Student: What about this tyrosine in one of the target's helices, with another tyrosine right beside it?

Tutor: It offers a broad aromatic face in a site that also includes a glycine-rich loop and a patch of leucines. The target is an SLBB domain-containing protein from Pseudomonadota, and the binder is an 85-residue helical minibinder. Every structure and binding effect here is a prediction from modelled interfaces, not a measurement.

Student: The target sequence is: LGELRTMQVFVMGDAYKPGAYTVSALTTISQAIYYSGGFSESGALRDIQLKRGGQVIRKLDMYDLLLKGDASTDARLLPDDVVLIGSVRDTVSLDGEINRPAIYEVKPGETYKQVVQMAGG

The starting binder, our first baseline, is: SRLRKSIRFLIDNISELIDAIESGASASELAEIARRIMREAAADPDVENAYAFFKFVLEPIEGPRGDPEALARLLRHIRRRLAEL

The two are predicted to dock like this:
């Protein structure tokens, strides 16, 4: 019998097609993202979480792969794992681009210049 | 800088792959492009980081679940984010 074992995993957040996916038992975080069609327009390359049993057990930052050539944070999935893709709208860009106008709703005591300075700019 | 050079290398070669996908290149043609990029990255320490990324890209090209539209979408998103650096 040539059965390939499969499992259900979830790709959620700012994925292109969030949802449940039936995948092989050998599937990794990065493959699951690919099978979901990738990232939505707001999908964060640097904020990918693997959640298991309701806990974040691993964070993946694709800049490690892109800029450092480091694939070591990718991992195989287990049944019922959730790959949660964050949104760039919830972060400040490192090149000085501030998140959308809703991010400019400044808390008391903060200014636009202070947010940019925290980003290293 | 070395970082700026490696970002430009990534963007340029990602763009080549996207263009090939949009022109209807076969999986065999896409794999040859990716392998050539990997050889270039291996030969230049300033862009050696790109080797691992294009090896990652090669997997869906050669895999049984090939989906060039999904690959192009992934590559466009990555290129957009790299351009912000």
């Amino acid at each position: 019998l040539g059965e390939l074992r499969t499992m259900q995993v979830f790709v959620m957040g700012d994925a292109y097609k969030p949802g449940a996916y039936t995948v092989s038992a050998l599937t990794t975080i990065s493959q699951a993202i690919y099978y979901s069609g990738g990232f939505s327009e707001s999908g964060a390359l640097r904020d990918i979480q693997l959640k298991r049993g309701g806990q974040v057990i691993r964070k993946l930052d694709m800049y490690d792969l892109l800029l450092k050539g480091d694939a070591s944070t990718d991992a195989r999935l287990l049944p019922d794992d959730v790959v949660l893709i964050g949104s760039v709208r919830d972060t400040v860009s490192l090149d000085g681009e501030i998140n959308r106008p809703a991010i400019y709703e400044v808390k008391p005591g903060e200014t636009y210049k202070q947010v940019v300075q925290m980003a290293g700019g | 800088s070395r970082l700026r050079k490696s970002i430009r290398f990534l963007i340029d070669n990602i763009s080549e792959l996207i263009d090939a996908i949009e022109s209807g290149a076969s999986a065999s043609e896409l794999a040859e492009i990716a392998r050539r990029i990997m050889r270039e990255a291996a030969a230049d320490p300033d862009v050696e980081n790109a080797y691992a990324f294009f090896k990652f890209v090669l997997e869906p090209i050669e895999g049984p679940r090939g989906d060039p539209e999904a690959l192009a979408r992934l590559l466009r998103h990555i290129r957009r984010r790299l351009a912000e650096l």

What does A70L do? Binder A70, in helix 4, rests against that tyrosine, target Y34, and against G37.

Tutor: The mutant is predicted to bind more weakly. Leucine keeps Y34 but loses G37, and binder R73 loses its hydrogen bond to the G37 backbone. A bulky, nonpolar side chain may hold the helix away from this loop.

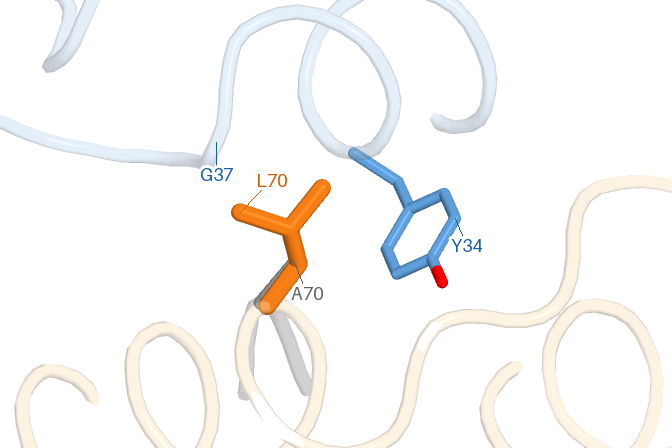
Binder A70L beside target Y34 and G37, with the old side chain gray, the new one orange and target residues blue. In every panel, a dashed line is a polar contact in that particular model; the text follows the consensus of the predictions, so the two can differ.

Student: And N49D/R65Q? Binder N49 hydrogen-bonds to the backbone of target L66 and touches L67 and K68, while R65, in a binder loop, lies against target Y35.

Tutor: The prediction hardly moves, so the baseline stays. Aspartate retains only K68, and glutamine just grazes Y34 and Y35. The lost contacts may be dispensable, or the substitutions may offset each other.

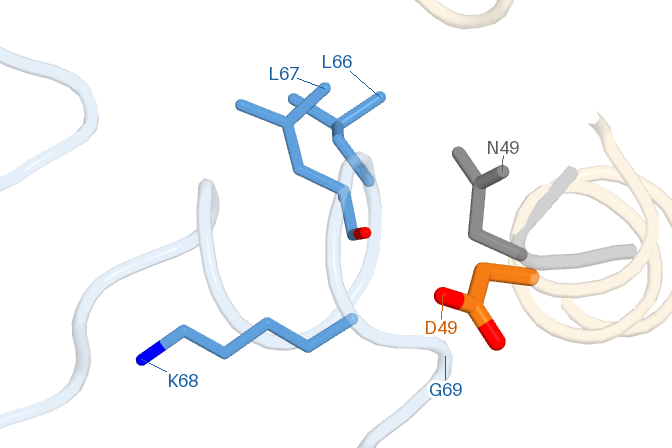
Binder N49D with target L66, L67, K68 and G69.

Student: What about R73Q/I78R? Binder R73 touches target Y16 and bonds to the G37 backbone, and I78 sits against target L45 and L66.

Tutor: That ranks far lower, and the complex cannot be modelled reliably. Putting a charge among leucines is a plausible cost, but either substitution could be responsible.

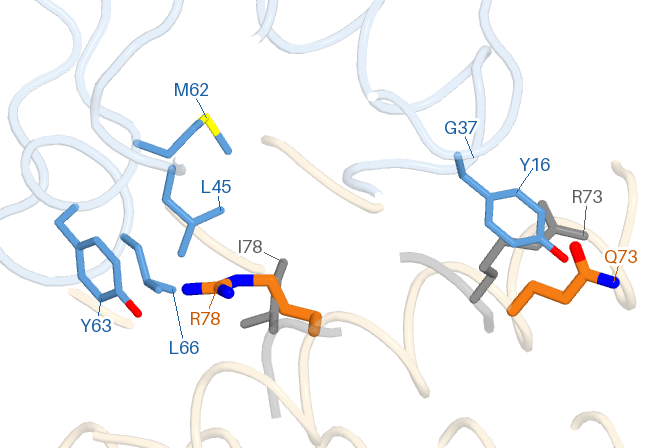
Binder R73Q/I78R with target Y16, G37, L45, M62, Y63 and L66.

Student: Binder F53, in helix 3, meets target L65 and L66. How does F53W fare?

Tutor: It comes out behind in the prediction. Tryptophan finds no consistent contact, and binder N49 loses its hold, while binder E48 and Y51 reach the target instead. The larger ring probably doesn't fit and shifts the helix.

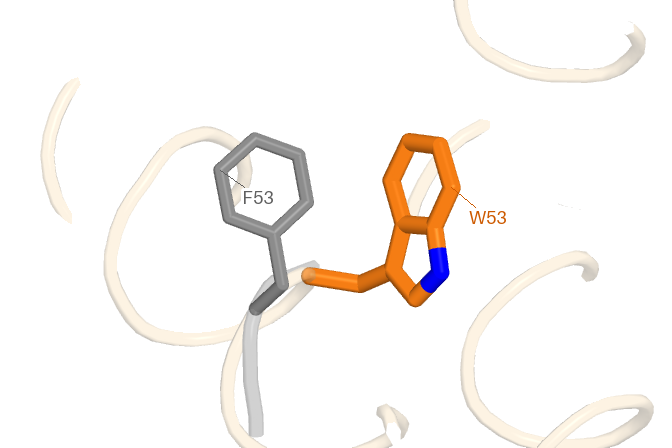
Binder F53W, with the old binder superposed on the new pose.

Student: What happens with E84D? Binder E84, late in helix 4, has no regular partner on the target.

Tutor: The mutant scores level with the baseline and is not kept. Aspartate touches target I103, but shortening an acid at the rim seems to matter little.

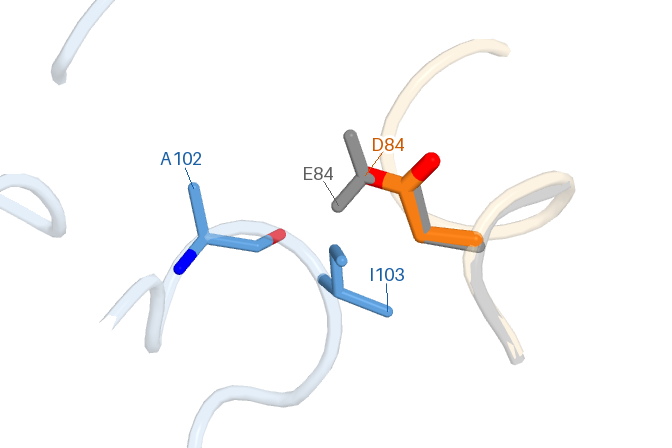
Binder E84D near target A102 and I103, with the old binder superposed on the new pose.

Student: And R81G? Binder R81 hydrogen-bonds to the backbone of target E41 and lies along L45.

Tutor: It is predicted to impair binding greatly. Both contacts vanish, and the glycine backbone bonds to target Y63 instead. Losing the arginine's reach likely hurts, and glycine may also loosen the helix.

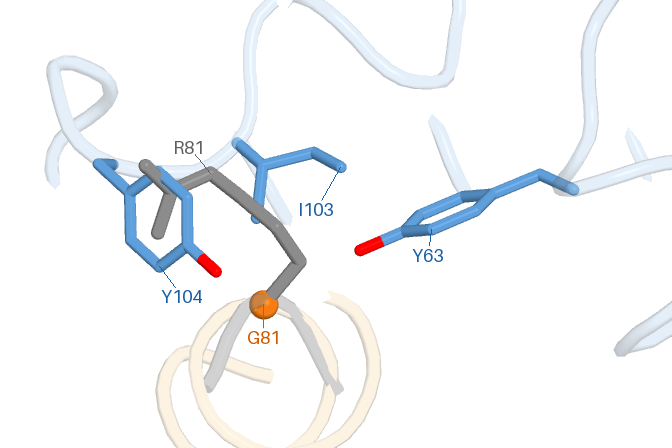
Binder R81G with target Y63, I103 and Y104, the old binder superposed on the new pose.

Student: How about R73L alone, replacing the binder arginine that touches target Y16 and bonds to G37?

Tutor: It scores far below the baseline. Leucine still reaches Y16, but its side chain cannot donate a hydrogen bond. Binder A70 also loses target Y34, and I78 loses L45, suggesting that the G37 bond helps seat helix 4.

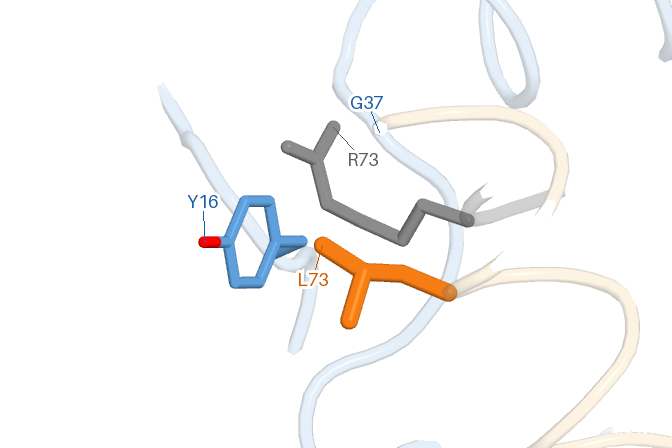
Binder R73L with target Y16 and G37.

Student: R81K keeps the charge at the binder position that meets target E41 and L45. What is the result?

Tutor: Weaker predicted binding, though the drop is smaller than with glycine. Lysine preserves the L45 contact but not the bond to the E41 backbone. Charge alone is apparently insufficient, and arginine's longer, forked tip may be better placed for that bond.

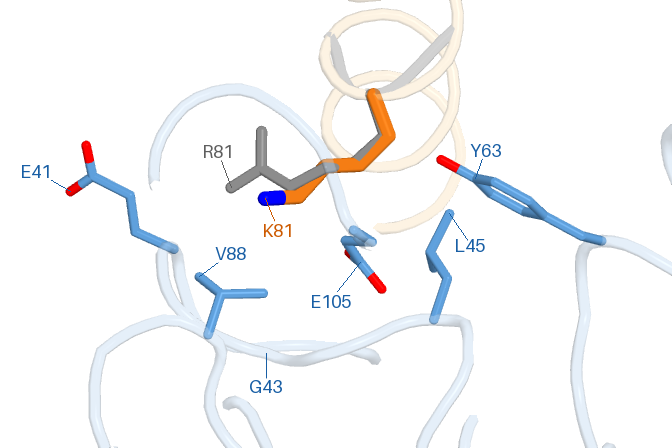
Binder R81K with target E41, G43, L45, Y63, V88 and E105, the old binder superposed on the new pose.

Student: What of S6L/G66F? Binder S6, in helix 1, makes no lasting target contact, and binder G66, in a loop, only brushes target Y34.

Tutor: This mutant is predicted to bind more tightly and becomes the baseline. L6 meets target L67, while F66 still only brushes Y34. Binder N49 moves its hydrogen bond from target L66 to L67, and binder L10 eases off L66. Covering more of the leucine patch could explain the gain, but neither substitution is isolated.

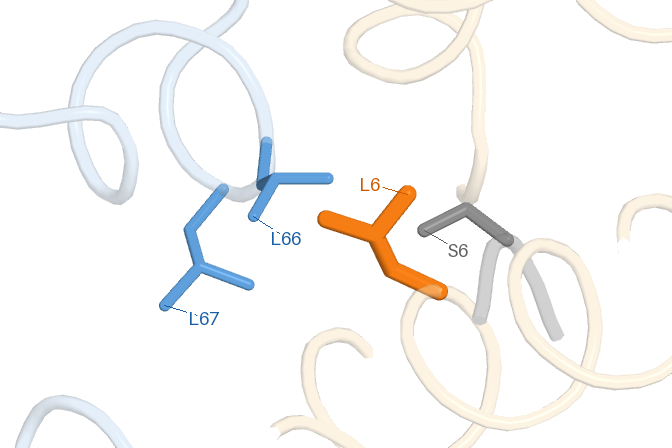
Binder S6L with target L66 and L67.

Student: On that baseline, binder A70 rests against target Y34. What does A70N do?

Tutor: It comes out ahead in the prediction and is carried forward with S6L/G66F. Asparagine touches Y34 and G37 and hydrogen-bonds to the backbones of Y34 and Y35, although a salt bridge between binder R81 and target E105 drops out. Its amide probably satisfies backbone groups at the end of the target helix, which similarly sized leucine cannot do.

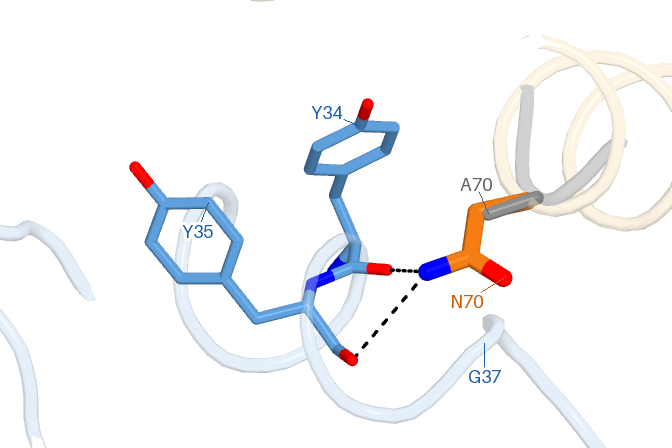
Binder A70N with target Y34, Y35 and G37.

Student: And R65N/R73S? Binder R65 now bonds to the backbone of target T22 and touches Y35, while R73 still holds Y16 and G37.

Tutor: Predicted binding is about the same, and the baseline stands. N65 only skims Y34, but S73 keeps both Y16 and the G37 hydrogen bond. Binder N70 trades its Y34 bond for one to target K17, and binder L74 gains a backbone bond to G37. Set against R73L, this suggests that hydrogen bonding matters more than charge at 73, at least alongside N70.

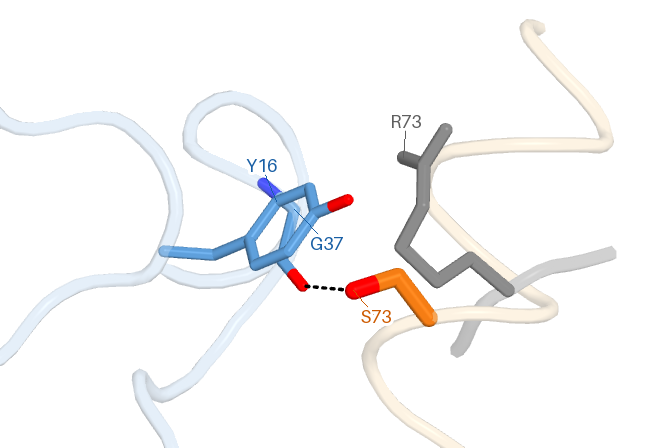
Binder R73S with target Y16 and G37.

Student: What about L10I/N70S? Binder L10 is in faint contact with target L66 and L67, and N70 bonds to the Y34 and Y35 backbones.

Tutor: The mutant falls far behind in the prediction. Isoleucine only grazes L66. Serine still touches Y34 and G37 but makes neither hydrogen bond, perhaps because it is too short. That is the likelier cause, though L10I may contribute.

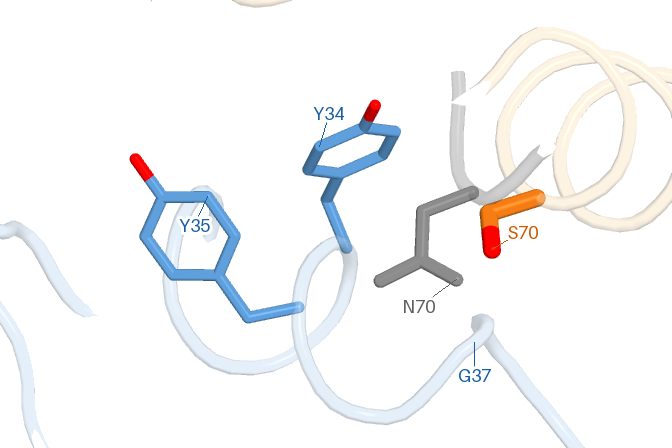
Binder N70S with target Y34, Y35 and G37.

Student: Binder L74 lies against target F39. How does L74I compare?

Tutor: It ranks about level, so leucine stays. Isoleucine contacts Y34 and G38 instead, and binder L82 loses target L66. One hydrophobic arrangement seems to serve as well as the other.

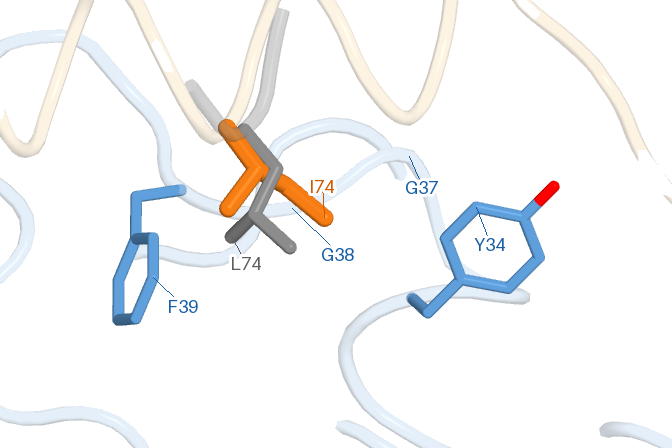
Binder L74I with target Y34, G37, G38 and F39.

Student: And F66W, where the binder's phenylalanine just skims target Y34?

Tutor: There is no clear predicted change, and F66 remains. Tryptophan is equally peripheral, although the backbone of binder R65 gains a bond to Y34. The extra ring area probably has little to cover.

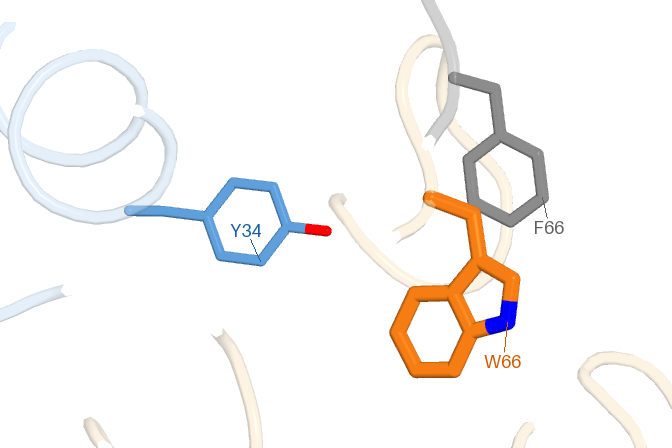
Binder F66W near target Y34.

Student: What does R65L/L85V do? Binder R65 engages target T22 and Y35, and the binder's terminal L85 touches target Y63.

Tutor: It scores below the baseline. Leucine keeps Y35 without the T22 bond, and valine keeps Y63. R65N also gives up that bond in a mutant that holds level, so the contacts don't readily explain this drop, and either substitution could cause it.

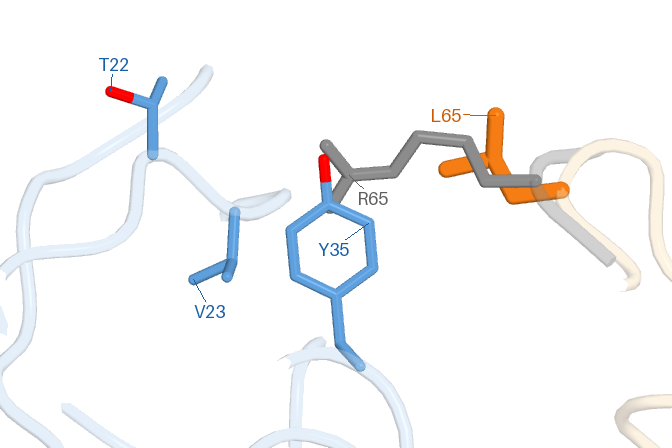
Binder R65L with target T22, V23 and Y35.

Student: And R65G, removing the binder side chain that reaches target T22 and Y35?

Tutor: Predicted binding is essentially unchanged, so the baseline holds. Glycine only brushes Y34, while binder L10 regains target L66 and binder H77 loses L45. The arginine's contacts appear to be optional.

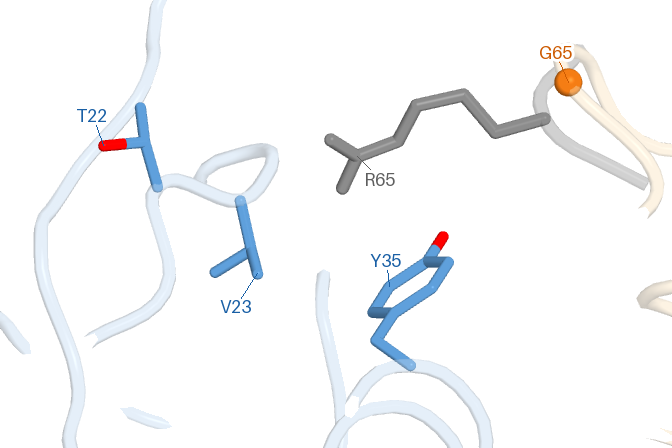
Binder R65G with target T22, V23 and Y35.

Student: How does F53S fare? The binder's ring still sits against target L65 and L66.

Tutor: It ranks alongside the baseline and is not adopted. Serine scarcely reaches either leucine, the bridge from binder R81 to target E105 returns, and binder L82 loses L66. This position seems to tolerate shrinking better than enlarging, though tryptophan is judged against an earlier baseline.

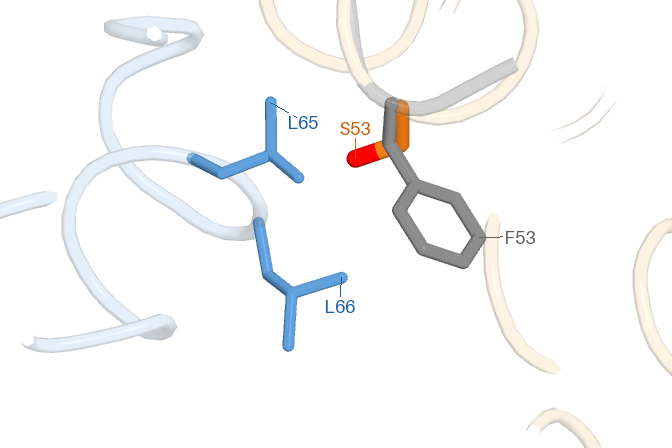
Binder F53S with target L65 and L66, the old binder superposed on the new pose.

Student: What about P60V? Binder P60, in helix 3, rests against target Y34.

Tutor: It is predicted to improve binding and is kept. Valine holds Y34, binder F56 gains target Q31, and the backbone of binder P64 bonds to Y35, while H77 loses L45 and L82 loses L66. Replacing proline restores a backbone NH, which may let the helix and following loop settle against the tyrosines.

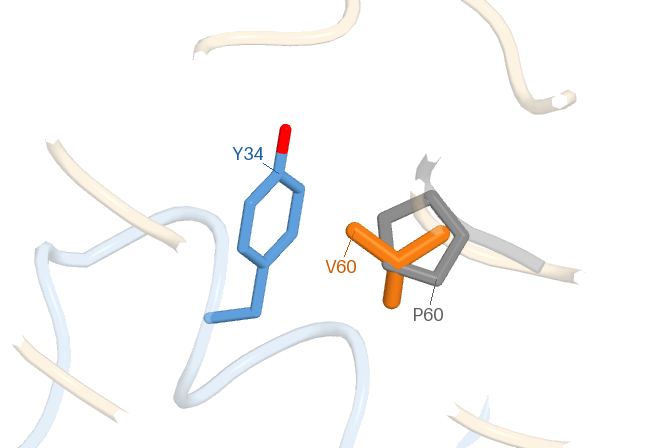
Binder P60V with target Y34.

Student: Which design is best overall?

Tutor: The one carrying S6L/P60V/G66F/A70N, which ranks far higher than the start and has a confidently modelled interface.

Its sequence is: SRLRKLIRFLIDNISELIDAIESGASASELAEIARRIMREAAADPDVENAYAFFKFVLEVIEGPRFDPENLARLLRHIRRRLAEL

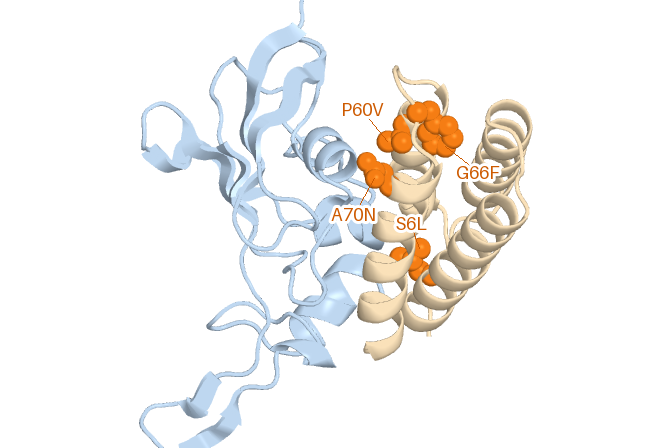
The whole final complex, with the target pale blue, the binder pale orange and side chains that differ from the start as orange spheres.

Student: So what does this target want from a binder?

Tutor: The predictions favor hydrogen bonds to its exposed backbone, mainly from helix 4. That means asparagine at binder 70 for target Y34 and Y35, a donor at 73 for G37, and arginine at 81 for E41. Arginine serves at 73, as does serine in the one setting examined. Binder H77 also bonds to the backbone of target G43, though no mutant tests it.

Around those bonds, they favor moderately sized hydrophobic side chains: valine at 60 against target Y34, leucine or isoleucine at 74, and probably leucine at 6 and isoleucine at 78 against the leucine patch. Binder 65 and 84 look more permissive, and 66 accepts either phenylalanine or tryptophan.

They disfavor leucine at 70 or 73, tryptophan at 53, and glycine or lysine at 81. Serine at 70 and arginine at 78 are also suspect, though each appears only with another substitution.